# A minibinder against a plant UDP-glycosyltransferase

The target was a UDP-glycosyltransferase domain-containing protein from flowering plants (Mesangiospermae): MQRILASLEIYPNRFIFPGVCRFGVLNRVCSQYPLAAGILVNSSLDIEPGAFKALMEVKPGFPPIYPIGPLTQPGKSSSVDDRSGCLEWLDNQPNGSVLFVNFGSGGTLSIDQINELAFGLEMSGQRFLWVVRPPNDNVNAAYFEANGADEDPSEFLPNGFLDRTRDVGLVVLNWAPQIEVMAHGSTGGFLTHCGWNSILEAIVNGVPLIAWPLYAEQKMNAVLLADDLNVAIRVQIGADGLVGRDDIAKYVKGLMAGEEGKILRSKMGNLKDGASRALSQEGFSTKSLAQVAEIWKNQKK

The starting design was a 77-residue minibinder: MQVIFFKFEVDEDGNTTLELKGFSEDQIPFIKNFLRRLIEILLNDDSETLREAARRLKEALDSGKVSKNFVFEYRRR

The predicted pose of the binder on its target:
């Protein structure tokens, strides 16, 4: 049950592309929950207008749909324990100057891809905050576990990379307070795997993207961001299966310092404003949430 | 987009149940945010009964792990 539902929920955006399965996938999802009082959707009309148009048009026998997004995890209490020191490091960086790089908790890269990313970041000349994880290759993972690389990133980063980039970059292992990083004034771009939570965090903070999807629904999210919303540069995978260092440097420069980046940032600012309106007291998402609360209140009557 | 199915039920004693279904672990932040916002709305309701339900839901959210098939029950007492 859970795996089937997760599979159906992972690929909601494929209904935006006219195709054989658009209505059938919606029908399968709804047919598994015929007694549901409704469907909560963590998105908004500004973010996914085509998807909501399609969902609103499929009404007979479907539970009511409540768009209540974009909802992001609230930041931790004001006493965020940032043992990495990344928020303090960000305090010392120019406004909008830092590219945050994070592929999510399940997003790991091969050692070859980590090397291309490291060199690409260095070659870009841009400031970065990189959440790095040990490589995912079976051969390389066993090697780095045996050598303790899960505690010291220098074992799987290019020789001298940390020293050469110490004035413009910070590397943190495994985790950073992403919600607080996205809200930080120094953060000016986000290289992301396009997980939906990360996308919404970027939108509510107006941070434009380099879209680097790793898995199926992330690829559809990257298409939405780059082609429909025009808020991201989508990476291209080379014939060798890698995103090359020269391309990475070009994407990073383009986003952080180029005219393309200015356009993307302006478009993301519009989405941020739309998110604020949707979540405002009179916003559509707030009204939808109030309707859900009314269902609860009316159960006692 | 992230989608979650919800259901409210009331039993014969007037106890209510909120069920959330159809989600994976990566959707837990969305569920927590939804619950927090729902709690905020109910805490501001004129009914003390609904405000008490909201406080109980907040306790469940704060103390319990949100996992598959989240279920919350409220009893009127």
């Amino acid at each position: 049950m859970q795996r089937i539902l997760a599979s159906l929920e992972i690929y909601p955006n494929r209904f935006i592309f006219p195709g054989v399965c658009r209505f059938g996938v919606l029908n399968r999802v709804c047919s598994q929950y015929p007694l549901a009082a409704g469907i909560l959707v963590n998105s908004s009309l500004d973010i996914e207008p085509g998807a909501f148009k399609a969902l609103m048009e499929v009404k007979p026998g479907f539970p009511p749909i409540y768009p209540i997004g974009p909802l992001t995890q609230p930041g931790k209490s004001s006493s965020v324990d940032d043992r990495s020191g990344c928020l303090e490091w960000l305090d010392n960086q120019p406004n909008g100057s830092v590219l945050f790089v994070n592929f999510g908790s399940g997003g790991t890269l091969s050692i070859d891809q980590i090397n291309e990313l490291a060199f690409g970041l260095e070659m870009s000349g841009q400031r970065f905050l990189w959440v790095v994880r040990p490589p995912n290759d079976n051969v390389n993972a066993a090697y780095f576990e045996a050598n303790g690389a899960d505690e010291d990133p220098s074992e799987f980063l290019p020789n001298g990379f940390l020293d050469r980039t110490r004035d413009v970059g910070l590397v943190v292992l495994n985790w950073a307070p992403q919600i607080e990083v996205m809200a930080h004034g120094s953060t000016g771009g986000f290289l992301t795997h396009c997980g939906w939570n990360s996308i919404l965090e970027a939108i509510v903070n107006g941070v434009p993207l380099i879209a680097w999807p790793l898995y199926a629904e992330q690829k559809m999210n990257a298409v939405l961001l780059a082609d429909d919303l025009n808020v991201a540069i989508r990476v291209q995978i080379g014939a060798d299966g890698l995103v090359g260092r020269d391309d990475i440097a070009k994407y990073v420069k383009g986003l952080m310092a180029g005219e393309e980046g200015k356009i993307l940032r302006s478009k993301m600012g519009n989405l941020k404003d739309g998110a604020s309106r949707a979540l405002s007291q009179e916003g559509f998402s707030t009204k939808s949430l109030a309707q859900v609360a009314e269902i609860w209140k009316n159960q006692k009557k | 987009m992230q989608v979650i199915f919800f259901k409210f039920e009331v039993d014969e004693d007037g106890n209510t149940t909120l069920e959330l279904k159809g989600f994976s672990e990566d959707q837990i932040p969305f569920i927590k945010n939804f619950l927090r916002r729902l709690i905020e709305i109910l805490l501001n309701d004129d009914s003390e009964t609904l405000r008490e339900a909201a406080r109980r839901l907040k306790e469940a959210l704060d103390s319990g792990k949100v996992s598959k098939n989240f279920v919350f029950e409220y009893r009127r007492r």

The binder's first strand paired with the target strand running from Ala37 to Asn42. Its first helix lay against the target's Leu71–Pro74 loop and the target helix bearing Leu289, Trp296 and Lys297.

All structures here, and all gains, losses and unchanged outcomes, were computed rather than measured. Each step mutated the best design so far, called the template.

## The first helix and the paired strand

Step 1, p.Asp26Ser, had a neutral predicted effect. Either residue at this first-helix position made a backbone hydrogen bond with target Asn197, suggesting that the carboxylate was dispensable. The starting design remained the template.

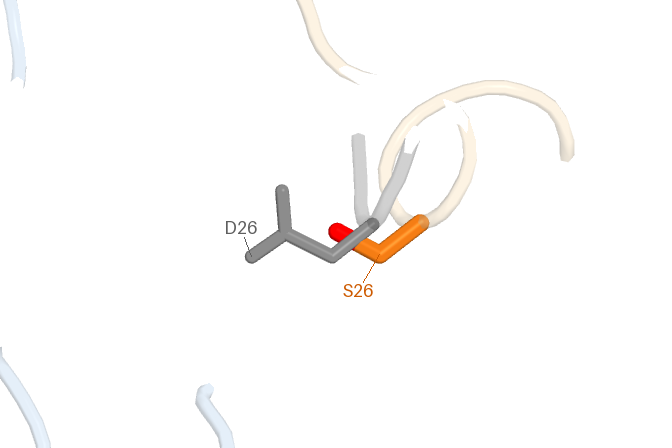
Close-up of p.Asp26Ser, with the old side chain gray and the new one orange; target residues, blue elsewhere, are too distant to appear. Throughout, dashed lines are the polar contacts of just the one model drawn; only those that persist from model to model count as bonds in the text.

In step 2, p.Val3Ile/p.Arg36Leu raised predicted affinity and gave a new template. On the first strand, Ile3 kept valine's contacts with target Ile39 and Val41, while on the helix Leu36 replaced arginine against target Pro74. Both nonpolar side chains plausibly suited these nonpolar partners, though neither can be credited alone. Binder Arg37 also gained a hydrogen bond to target Thr286.

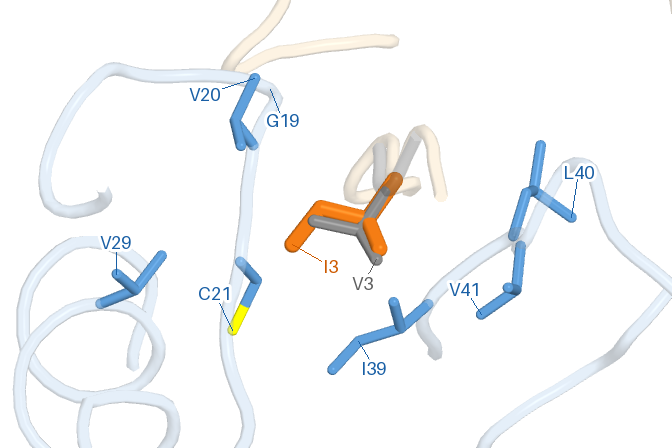
The p.Val3Ile site beside target Val29, Ile39 and Val41.

Step 3, p.Ile3Met/p.Phe5Glu, left predicted affinity about the same and was not kept. Met3 preserved the packing against target Ile39 and Val41. Glu5 abandoned the ring's contacts with target Val29, Cys30, Tyr33 and Ile39 and met Phe17 instead. Either that patch contributed little, or a new backbone hydrogen bond between binder Phe8 and target Ala36 compensated.

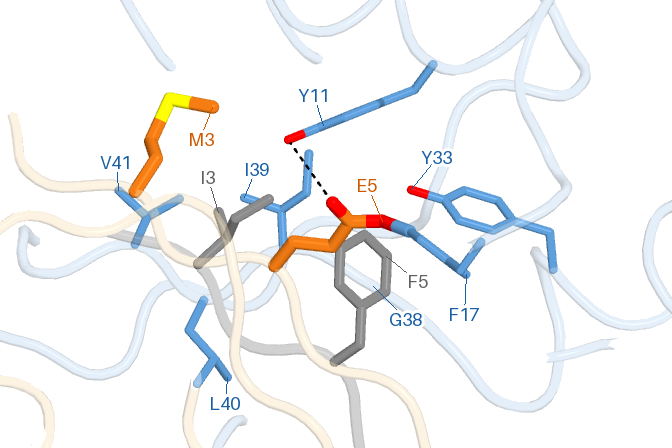
The p.Ile3Met/p.Phe5Glu pair with target Phe17, Tyr33, Ile39 and Val41.

For step 4, p.Phe6Ile/p.Phe30Leu, the predicted effect was strongly negative. Ile6 maintained the strand pairing but no longer reached target Tyr66, Val292 or Ile295. On the helix, Leu30 lost target Leu40, Val41, Asn42 and Ile68. Both mutations shrank a well-packed aromatic side chain, and this step alone could not separate their costs.

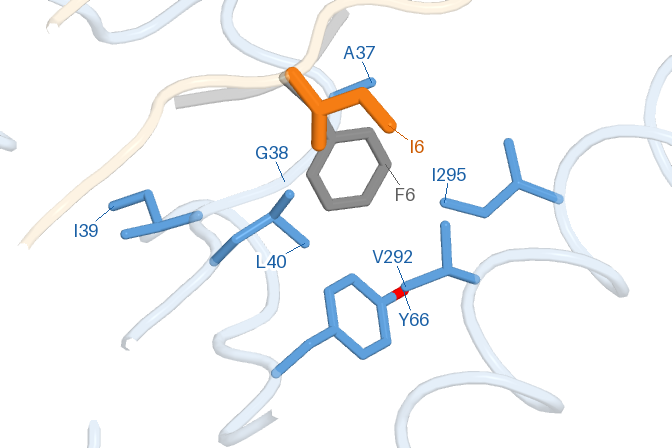
The p.Phe6Ile site among target Leu40, Tyr66, Val292 and Ile295.

## Around target Lys297

Step 5, p.Asp45Gln, was predicted to diminish binding. The aspartate in this binder loop had formed a salt bridge with target Lys297. Glutamine still touched and hydrogen-bonded to the lysine, so the missing charge attraction was the likely cost.

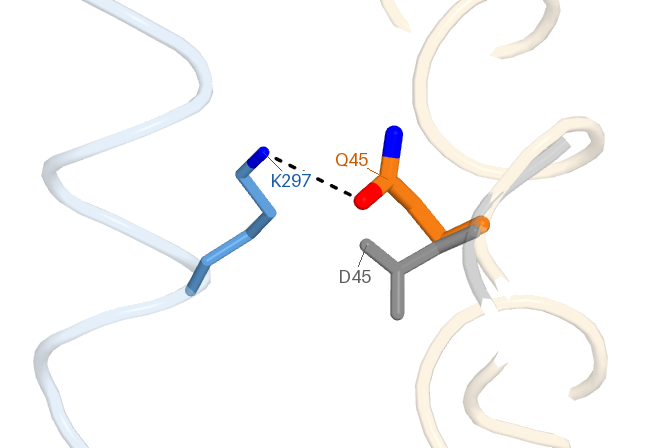
The p.Asp45Gln site facing target Lys297.

Step 6, p.Phe5Ala/p.Leu50Val, made little predicted difference, and the template stood. Of the ring's former partners, Ala5 retained only target Tyr33, while Val50 in the second helix still reached target Lys297. Again, a large side chain at position 5 seemed optional.

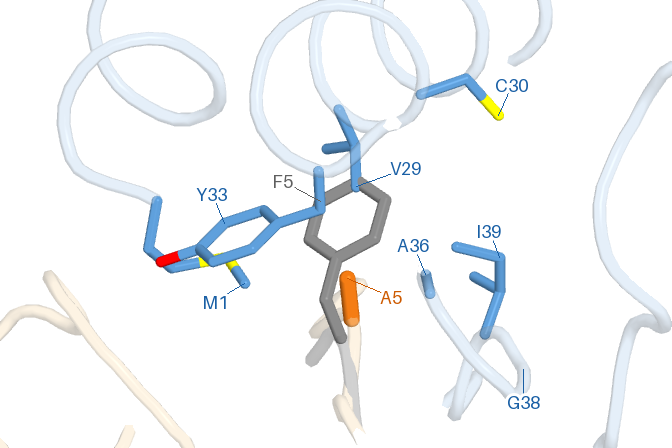
The p.Phe5Ala site near target Val29, Cys30, Tyr33 and Ile39.

## Along the target strand

Predicted affinity was far lower after step 7, p.Ile3Asn/p.Asp26Ser. The binder shifted, with Asn3 leaving target Ile39 and Val41 for Ile16. Binder Ser26 lacked the hydrogen bond to target Asn197, and binder Gln2 lost its backbone pairing with target Asn42. Because serine had been tolerated earlier, the likelier cause was putting polar asparagine at a hydrophobic site.

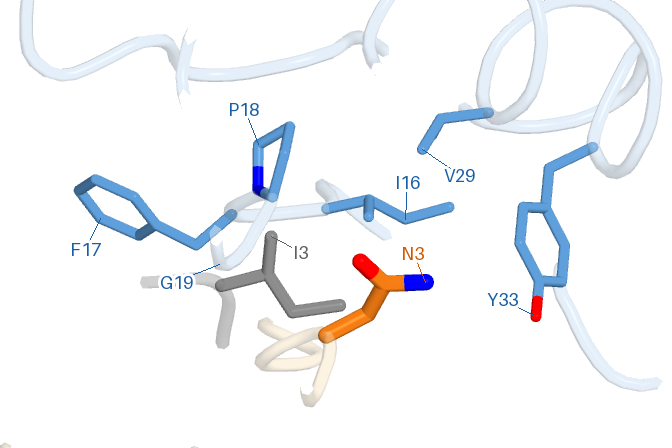
The p.Ile3Asn site near target Ile16, Phe17 and Pro18, with the old binder laid onto the new pose.

In step 8, p.Phe5Leu was predicted to leave binding essentially unchanged and was not adopted. Leucine covered target Val29, Tyr33 and Ile39, preserving most of the ring's hydrophobic contact at an apparently permissive position.

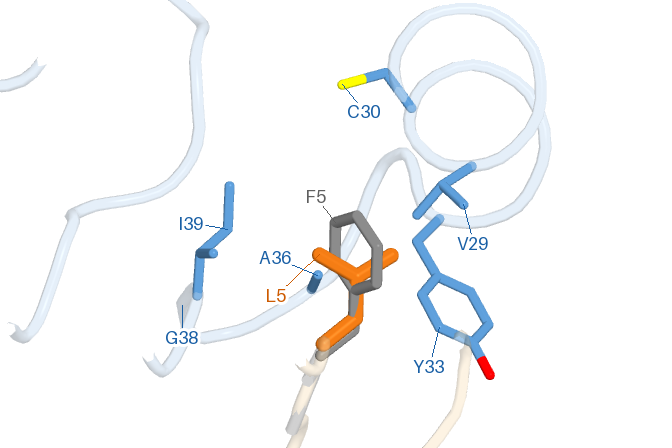
The p.Phe5Leu site beside target Val29, Tyr33 and Ile39.

Step 9, p.Phe30Leu alone, had a strongly negative predicted effect. Phenylalanine had spanned target Leu40, Val41, Asn42, Ile68 and Leu71, whereas leucine held only Leu71. Binder Asp26 also lost its bond to target Asn197. The broad ring probably seated the helix against the target strand, and its removal could suffice to explain step 4.

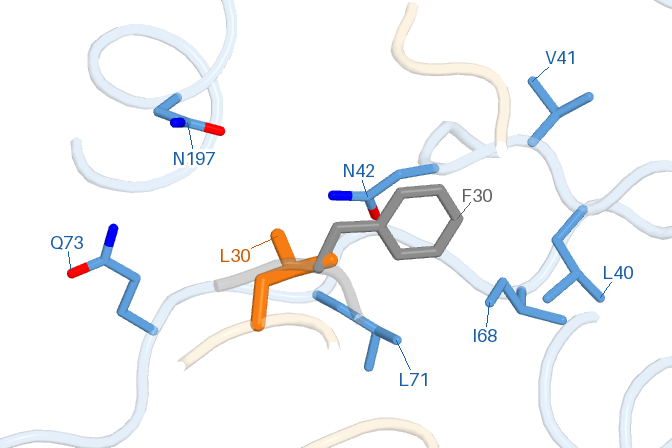
The p.Phe30Leu site among target Leu40, Val41, Asn42, Ile68 and Leu71.

## The target helix bearing Trp296

Step 10, p.Thr16Leu, was predicted to boost binding and was carried into the template. Threonine on the binder's second strand had made no lasting target contact, but leucine reached Trp296, whose indole offers a broad nonpolar surface. That tryptophan also gained packing from binder Val10 and backbone hydrogen bonds with binder Glu9 and Thr17, while losing binder Leu18. The benefit may have reflected this whole rearrangement.

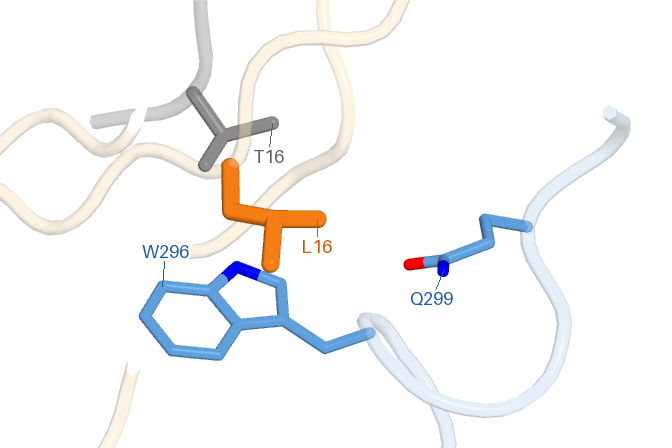
The p.Thr16Leu site with target Trp296 and Gln299.

With p.Gln2Asn/p.Leu38Phe in step 11, predicted affinity was much lower. The shorter Asn2 kept its strand pairing with target Asn42 but lost the additional hydrogen bond to that residue. On the helix, Phe38 extended beyond target Ala293 to Leu289, Val292 and Trp296, while binder Glu9 and Val10 lost their hold on that tryptophan. The ring may have crowded its neighbors, although either mutation could have been responsible.

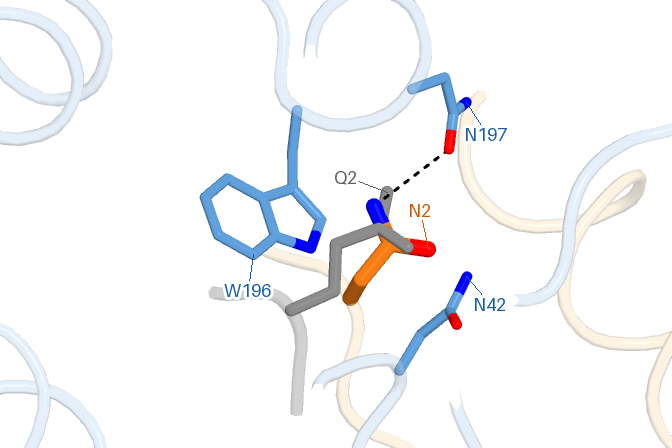
The p.Gln2Asn site beside target Asn42, Trp196 and Asn197.

The predicted effect of step 12, p.Phe6Ile/p.Phe8Leu, was neutral, so the template stayed. Ile6 again preserved the backbone pairing while giving up target Tyr66 and Val292. Further along the strand, Leu8 still met target Ile295 and Trp296. This tolerance further implicated position 30 in step 4.

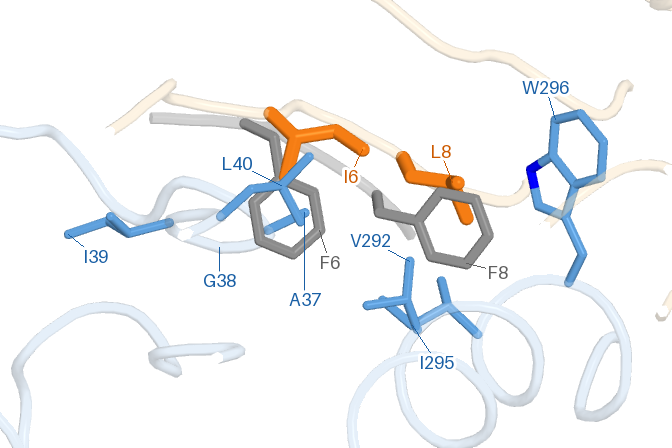
The p.Phe6Ile/p.Phe8Leu pair with target Gly38, Leu40, Val292, Ile295 and Trp296.

## The binder's loop, helix and strands

Step 13, p.Gly22Pro, was predicted to diminish binding sharply. The loop glycine had made a backbone hydrogen bond with target Arg28, and proline found no stable partner. Proline lacks an amide hydrogen and restricts the backbone, so it may have distorted the adjoining strands. Consistent with that, binder Glu9, Val10 and Thr17 lost their contacts with target Trp296.

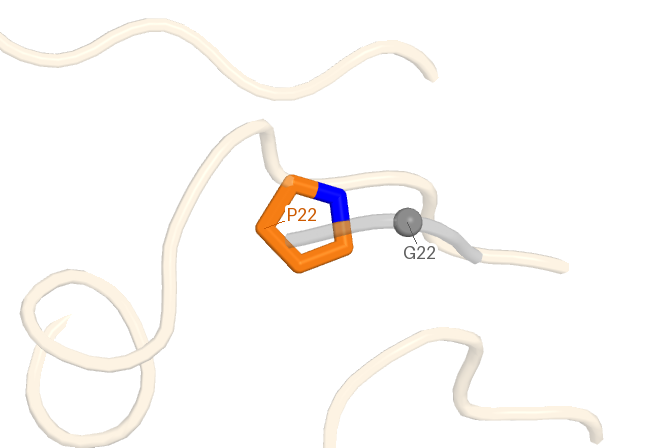
The p.Gly22Pro site, with the old binder laid onto the new pose and no target residue near enough to draw.

Step 14, p.Lys21Gly/p.Asn33Ile, gave far lower predicted affinity. Lys21 on the second strand had only grazed target Gln32, and glycine lost even that. Ile33 still lay against the target loop but could not reproduce asparagine's hydrogen bond to the backbone of target Thr72. Contacts with target Trp296 also fell away. The missing bond, a strand loosened by glycine, or both could explain the result.

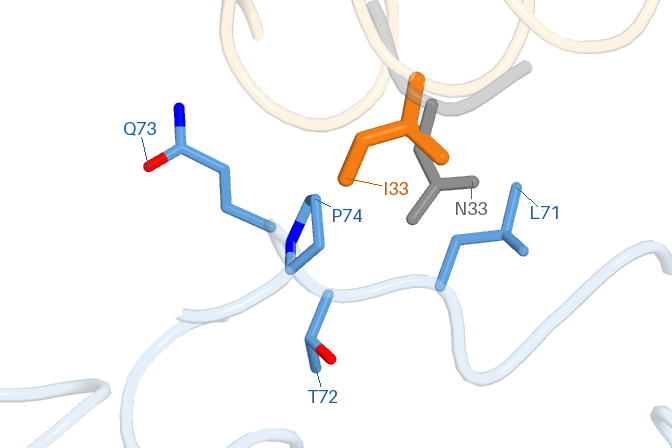
The p.Asn33Ile site against target Leu71, Thr72, Gln73 and Pro74.

In step 15, p.Phe8Glu had a neutral predicted effect and was not retained. Like phenylalanine, glutamate lay against target Val292, Ile295 and Trp296, perhaps through its methylene groups. The contacts did not explain why a charge was tolerated there.

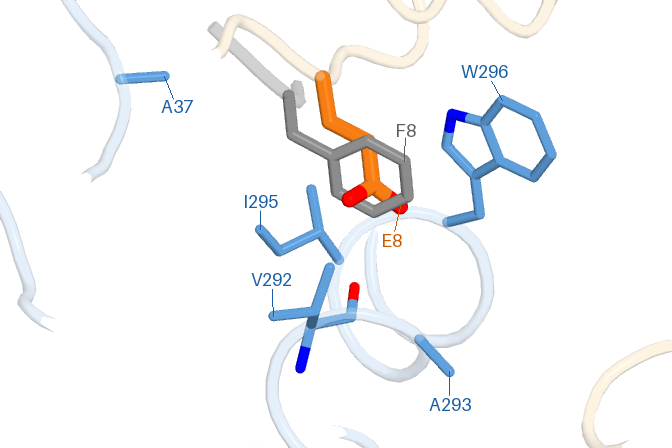
The p.Phe8Glu site near target Val292, Ile295 and Trp296.

## The whole interface

The best design carried p.Val3Ile/p.Thr16Leu/p.Arg36Leu, and its predicted affinity was far higher than that of the start, with a confidently modelled interface.

Its sequence was: MQIIFFKFEVDEDGNLTLELKGFSEDQIPFIKNFLLRLIEILLNDDSETLREAARRLKEALDSGKVSKNFVFEYRRR

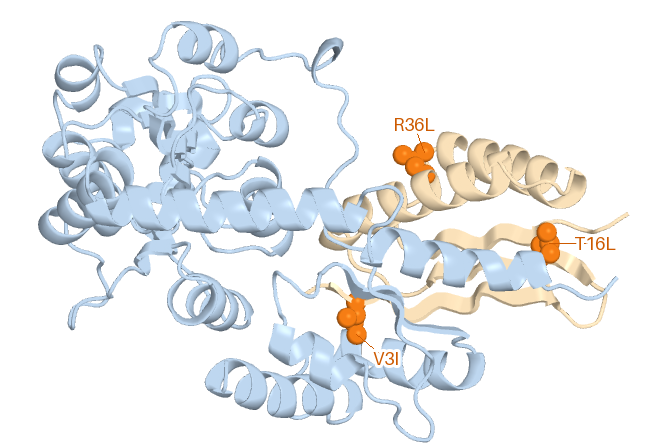
The final complex, with the target pale blue, the binder pale orange and the mutated side chains as orange spheres.

The predictions favored a binder that paired with the target strand and anchored its helix through aromatic Phe30. They also favored leucine at position 16 against target Trp296 and, tested together, nonpolar Ile3 and Leu36. The preferred polar contacts joined binder Asp45 to target Lys297 and the backbone of binder Gly22 to target Arg28. Binder Gln2, Lys21, Asn33 and Leu38 seemed worth keeping, though only paired mutations supported this. Positions 5 and 8 tolerated varied side chains, and Ile6 and Ser26 were each acceptable in one setting.

The predictions argued against shrinking binder Phe30, neutralizing Asp45 or placing proline at position 22, and, less certainly, against a polar residue at position 3 or extra bulk at position 38.